# Design review of a nanobody against a cyanobacterial YlxR domain-containing protein

Target, a YlxR domain-containing protein from Cyanophyceae (possibly one domain of it): MALKLHRRCVSCQSVALRDSFWRIVRVPIAQDHQILGDRDSKQFQIQLDDGIGRSAYLCKNLDCLQIAQKKNRLGRSLRTHIPPEIFDILKARL

Starting nanobody (VHH): DVQLVESGGGLVQPGGSLRLSCAASGFTFSDYFMGWFRQAPGKEREFIGSIDPGGRTIFYAVSEKGRFTISRDNSKNTLYLQMNSLRPEDTAVYYCAANRDSNSTEYEYWGQGTLVTVSS

Backbone model:
Amino acid sequence: MALKLHRRCVSCQSVALRDSFWRIVRVPIAQDHQILGDRDSKQFQIQLDDGIGRSAYLCKNLDCLQIAQKKNRLGRSLRTHIPPEIFDILKARL
Amino acid sequence: DVQLVESGGGLVQPGGSLRLSCAASGFTFSDYFMGWFRQAPGKEREFIGSIDPGGRTIFYAVSEKGRFTISRDNSKNTLYLQMNSLRPEDTAVYYCAANRDSNSTEYEYWGQGTLVTVSS
Repeated sequence: MALKLHRRCVSCQSVALRDSFWRIVRVPIAQDHQILGDRDSKQFQIQLDDGIGRSAYLCKNLDCLQIAQKKNRLGRSLRTHIPPEIFDILKARL
Repeated sequence: DVQLVESGGGLVQPGGSLRLSCAASGFTFSDYFMGWFRQAPGKEREFIGSIDPGGRTIFYAVSEKGRFTISRDNSKNTLYLQMNSLRPEDTAVYYCAANRDSNSTEYEYWGQGTLVTVSS
């Protein structure tokens, strides 16, 4: 029961309550004719903290943040490219 | 001869909407990550969000998500920023920028900017 509220850091693999982590979410965007991309294709929005979709969790510290950036841990977990600005934004939270 | 030219800025009342465009030339637009930035007077330049080359993955840095929408049309070499529910604190010069390096936050090409003023 308690383990359903637990998550694992993509960098250090430690397990803790989900609220002790930063959450990075890949949220599907509805196939939308108002999106002016090259072609109709599945789109995603990357979000911090909230959203509905595939999620990755990261300890709120510099060491885990740097590992995630260097080893592409968020990109591997979320199966998508991670904009590098995310790491600067998270670093500024510390 | 790379150019990024923003347009669509202007004076708008609070609660209003604007659609900014960024016309690109001189490079293969569809190979580049595109970003929107803004700079209010006396403040540091702020990253708004980015969109990957194919338009498949979008990231928004601002916490007030849902007010701004980034899109691109690679057939027109154009990047867009739709801004809704505008507030006085959105007053800034808005810039588009292009970056081919998927791992860098240092953008290669910059537009000259378009002024957005939100005021009564």

The site combined a target strand, Q43 to I46, with the loop and helix running from T80 to I89. In the starting binder, CDR2 paired with the strand through the backbones of R56 and I58, while F59 lay against nonpolar side chains from both segments. The binder's CDR3 met target P84 and E85.

All structures and outcomes here were computed, with designs judged on their predicted interfaces and not by experiment. Numbering is sequential along each chain, not an antibody scheme. Each candidate was a mutant of the current lead, initially the starting nanobody.

## F33R/T57S

F33R/T57S left predicted binding essentially unchanged and was not kept. In CDR1, F33 had rested on target H81, whereas R33 lay against target P84 and formed a salt bridge with E85. In CDR2, serine lost the packing on target I46 and the hydrogen bond to T80 that T57 had provided. A gain may have offset a loss, but neither mutation was tested alone.

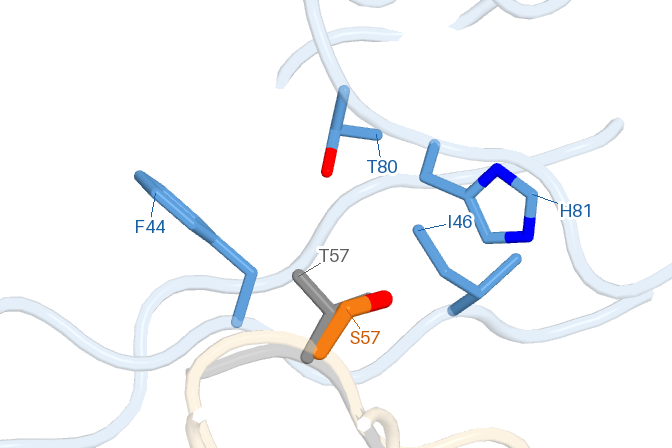
T57S beside target F44, I46, T80 and H81, with the old side chain gray, the new one orange and target residues blue. The close-ups each come from a single predicted structure, whose polar contacts are dashed; the text follows the consensus of the predictions, so the two can differ.

## N103Y

The N103Y candidate scored level with the current lead, which stayed in place. Asparagine at this CDR3 position had only grazed target P84, and tyrosine merely brushed Q69 and P84. The larger ring apparently found little to bury itself against.

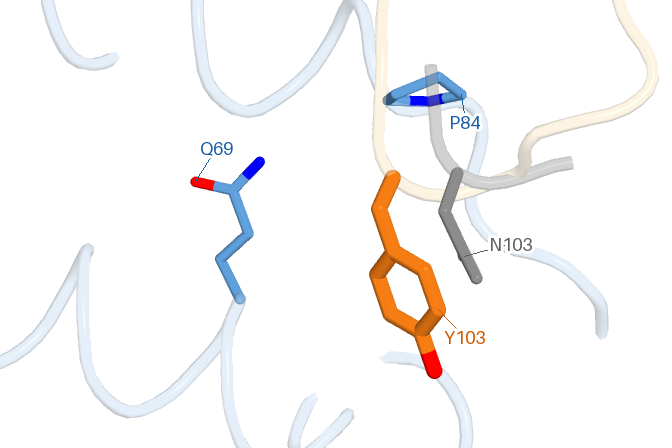
N103Y with target Q69 and P84.

## Y107K

With Y107K, computed binding went down sharply, and the mutation was dropped. Y107 in CDR3 had both hydrogen-bonded to target E85 and packed against it. Lysine might seem a natural partner for glutamate, but the candidate could not be placed reliably on the target. A flexible positive chain was probably a poor substitute for the ring and its hydroxyl.

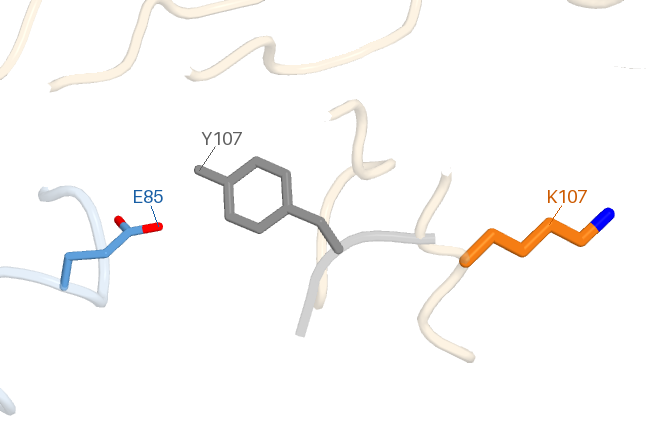
Y107K laid onto the earlier design's pose, with target E85.

## S30N/Y107K

S30N/Y107K scored far below the current lead and was discarded. S30 in CDR1 had made no consistent contact with the target, and the binding geometry was again uncertain. Removing the tyrosine beside target E85 had been enough to cause a large loss, and S30N did not rescue it.

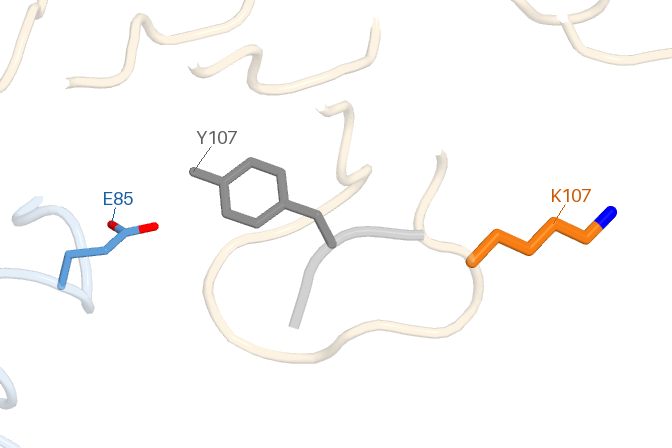
Y107K from the double mutant, overlaid on the earlier design's pose beside target E85.

## T57D/I58T

Predicted binding was greatly reduced by T57D/I58T, so the pair was set aside. Binder T57 had touched target I46 and hydrogen-bonded to T80, while the backbone of I58 paired with target F44 and I46. No dependable model of the new contacts emerged. A carboxylate beside a nonpolar strand residue could be costly to bury, although this candidate did not separate the two mutations.

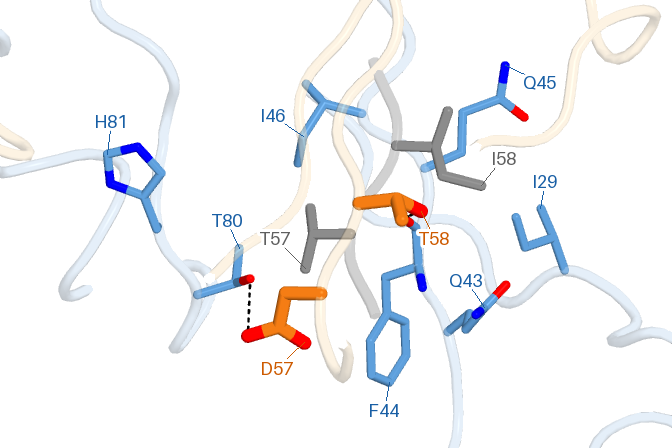
T57D/I58T with target Q43 to I46, T80 and H81.

## I58N/S104A

I58N/S104A was inferior by the score and was not carried forward. Binder N58 retained the backbone hydrogen bonds to target F44 and I46 and added contact with Q45. In CDR3, alanine skimmed target P84 much as serine had. These contacts did not explain the decline, though asparagine's weaker preference for strands may have contributed.

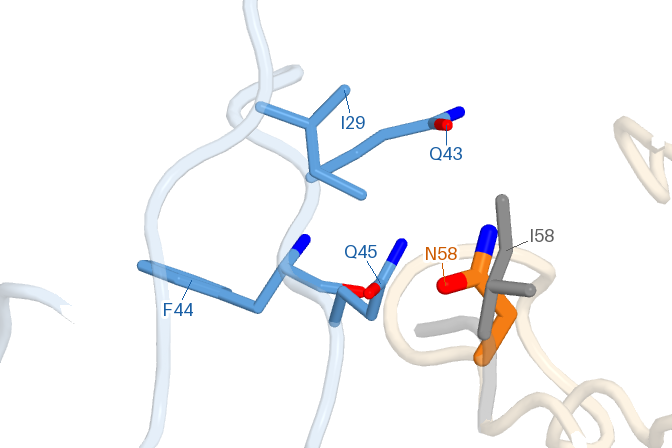
I58N with target I29, Q43, F44 and Q45.

## F33S

F33S improved predicted binding, and this candidate became the current lead. The CDR1 phenylalanine had packed against target H81, which serine hardly reached. Less contact does not itself explain a gain. Perhaps the bulky ring had fitted awkwardly against the target loop.

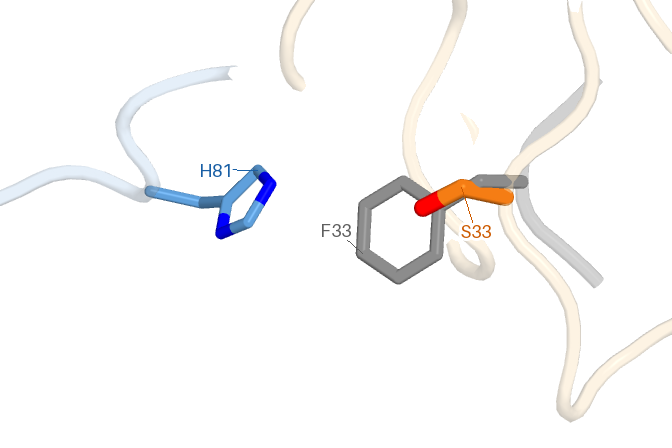
F33S beside target H81.

## F59N

Computed binding fell steeply with F59N, and phenylalanine was retained. This CDR2 ring had sat among target I46, P83, I86 and I89, and without it the model found no convincing placement for the binder. A small polar amide presumably could not cover that hydrophobic patch.

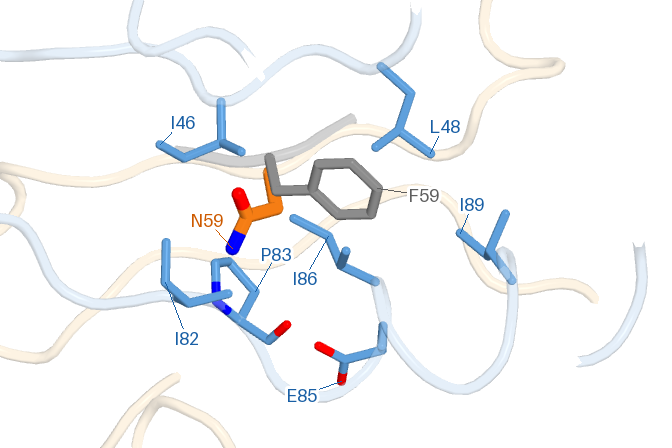
F59N laid onto the earlier design's pose, with target I46, L48, P83, I86 and I89.

## T57I/I58T

T57I/I58T scored above the current lead, and both mutations were carried forward alongside F33S. Binder I57 gave up the hydrogen bond to target T80 but nestled against F44, I46 and P83. T58 preserved the backbone pairing with target F44 and I46. Elsewhere, binder F59 gained contact with target E85, and binder D52 lost contact with target H81.

I58T had also been present in T57D/I58T, so the contrast suggested a preference for a nonpolar residue at 57. F33S had been added in between, however, and the comparison was not exact.

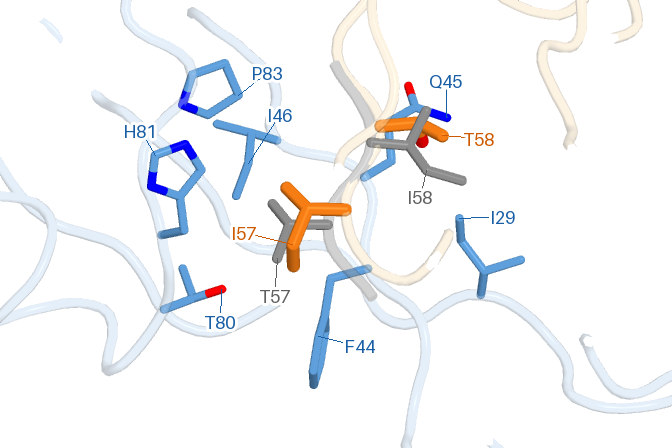
T57I/I58T with target F44, Q45, I46, T80 and P83.

## G55R/F59Y

The G55R/F59Y candidate was far inferior by the score and went no further. In CDR2, G55 had lightly touched target Q43, while F59 had contacted target I46, L48, P83, E85, I86 and I89. The new arrangement was too uncertain to interpret. Tyrosine's hydroxyl may have been unwelcome in that largely nonpolar patch, but the arginine could also have contributed.

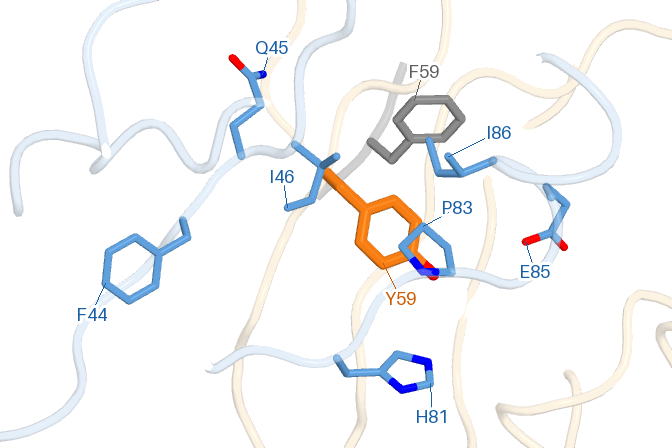
F59Y with target F44, I46, P83, E85 and I86.

## I57M

I57M reduced predicted binding, so isoleucine stayed. Methionine still lay against target F44 and I46 and also reached Q45 and T80, but it lost P83. Hydrophobicity alone seemed insufficient here, and the compact, branched isoleucine probably fitted better between the target's strand and loop.

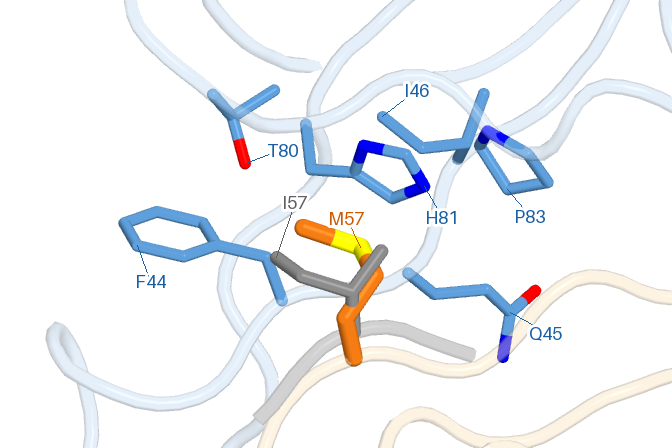
I57M with target F44, Q45, I46, T80 and P83.

## G55R/I57N

After G55R/I57N, computed binding went down by a wide margin, and neither mutation was kept. Binder R55 made a backbone hydrogen bond to target Q43. N57 hydrogen-bonded to target T80 and the backbone of H81, replacing isoleucine's packing on F44, I46 and P83. The polar bonds probably did not repay the lost nonpolar contact, although the effect of G55R was not isolated.

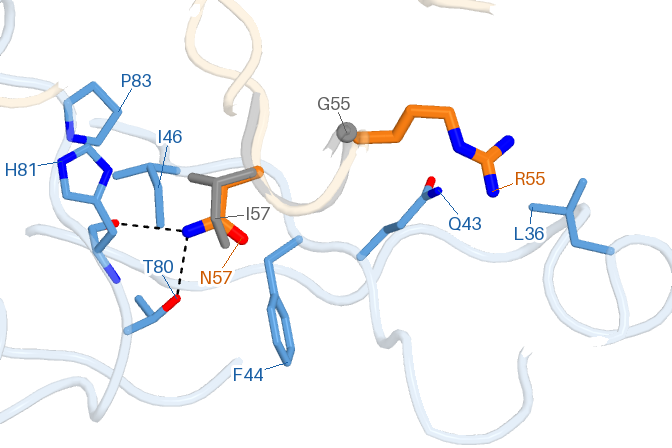
G55R/I57N with target Q43, F44, I46, T80, H81 and P83.

## S50T/N99R

S50T/N99R proved superior by the score and became part of the current lead. In CDR2, serine had only skimmed target P83 and E85, whereas threonine, with its extra methyl group, packed against both. In CDR3, N99 had lacked a stable partner, but arginine reached target P84 and formed a salt bridge with E85. The binder's framework residue F47 also gained contact with target I89. Closer packing and charge pairing were both plausible causes, and their shares remained unresolved.

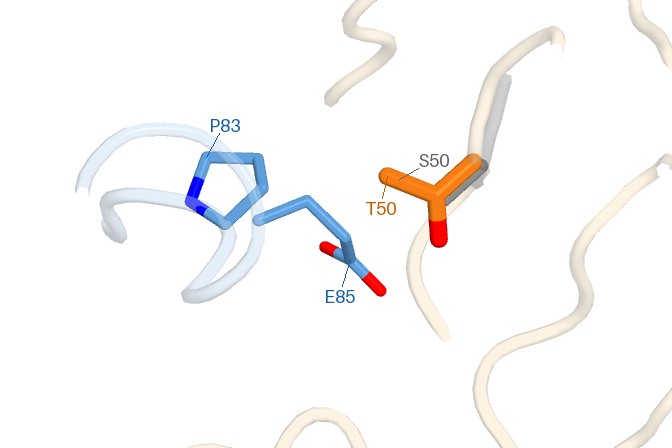
S50T with target P83 and E85.

## G55S/N103W

Predicted binding was about the same with G55S/N103W, and the current lead was retained. Binder S55 kept the backbone hydrogen bond that glycine made to target Q43 in that lead. In CDR3, W103 settled against target N72 and H81, and S102 gained a backbone hydrogen bond to target H81. Binder I57, however, lost contact with target I46, which may have cancelled any benefit.

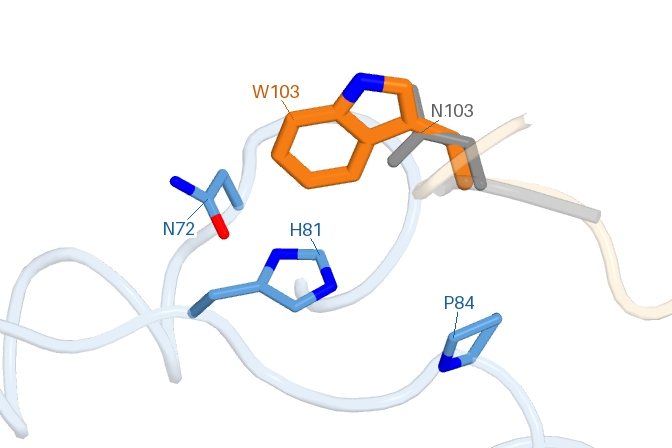
N103W with target N72, H81 and P84.

## R56N/F59D

R56N/F59D scored far below the current lead and was rejected. Binder R56 had hydrogen-bonded to the backbone of target D40 and paired, backbone to backbone, with F44. F59 had covered the hydrophobic patch around target I46 and I86. The candidate had no reliable modelled position. Given the F59N result, replacing the ring with a charge was a likely cause, while the cost of R56N remained unknown.

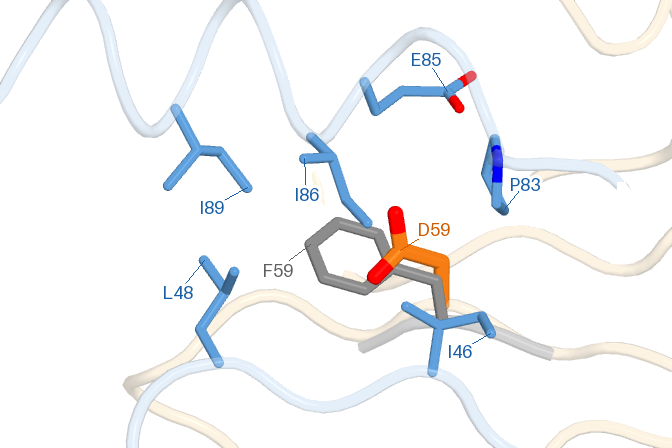
F59D laid onto the earlier design's pose, with target I46, L48, P83, E85, I86 and I89.

## I57S/T58I

I57S/T58I strongly reduced predicted binding and was not adopted. Binder S57 hydrogen-bonded to the backbone of target H81 but no longer packed on F44, I46 or P83. I58 maintained the strand pairing and touched target Q43. Binder S102 gained contacts with target H81, while binder F47 and T50 lost their packing on target I89 and E85, respectively. Losing the isoleucine at 57 was the likelier cause, since isoleucine at 58 had been tolerated in earlier leads.

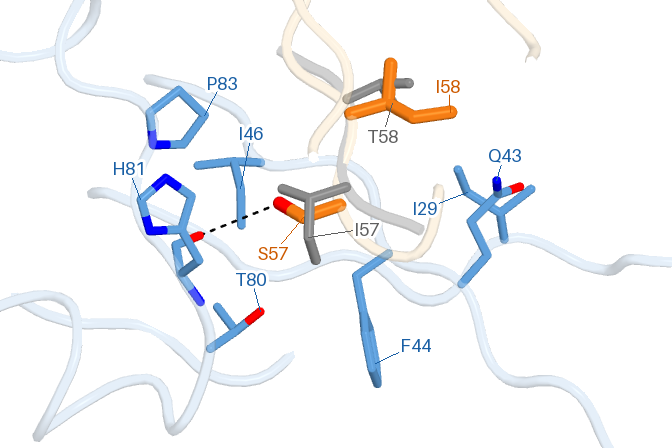
I57S/T58I with target Q43, F44, I46, H81 and P83.

## The resulting design: F33S/S50T/T57I/I58T/N99R

The best design combined F33S, T57I/I58T and S50T/N99R. It scored far above the starting nanobody, and its interface was predicted with confidence.

Final sequence: DVQLVESGGGLVQPGGSLRLSCAASGFTFSDYSMGWFRQAPGKEREFIGTIDPGGRITFYAVSEKGRFTISRDNSKNTLYLQMNSLRPEDTAVYYCAARRDSNSTEYEYWGQGTLVTVSS

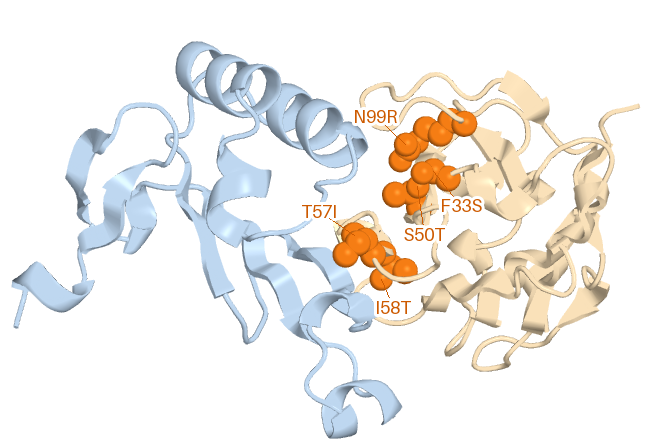
The final complex, with the target pale blue, the binder pale orange and the side chains that differ from the start as orange spheres.

## What this target wants from a binder

The predictions favored a CDR2 that paired with target F44 and I46 through the backbones of binder positions 56 and 58, with nonpolar side chains at 57 and 59. Isoleucine suited 57 better than methionine, and every candidate that replaced F59 scored far lower. At 58, the leads all carried a β-branched residue, isoleucine or threonine. At CDR1 position 33, a small serine was preferred to phenylalanine.

Around target P83 to E85, the favored arrangement combined packing from binder F47, T50 and T105, a salt bridge from R99 and a hydrogen bond from Y107. The predictions argued against lysine at 107 and, mostly from paired mutations, against polar or acidic residues at 57 and 59. Candidates with larger aromatics at 103 brought no computed gain, and extra hydrogen bonds did not appear to make up for lost hydrophobic packing in CDR2.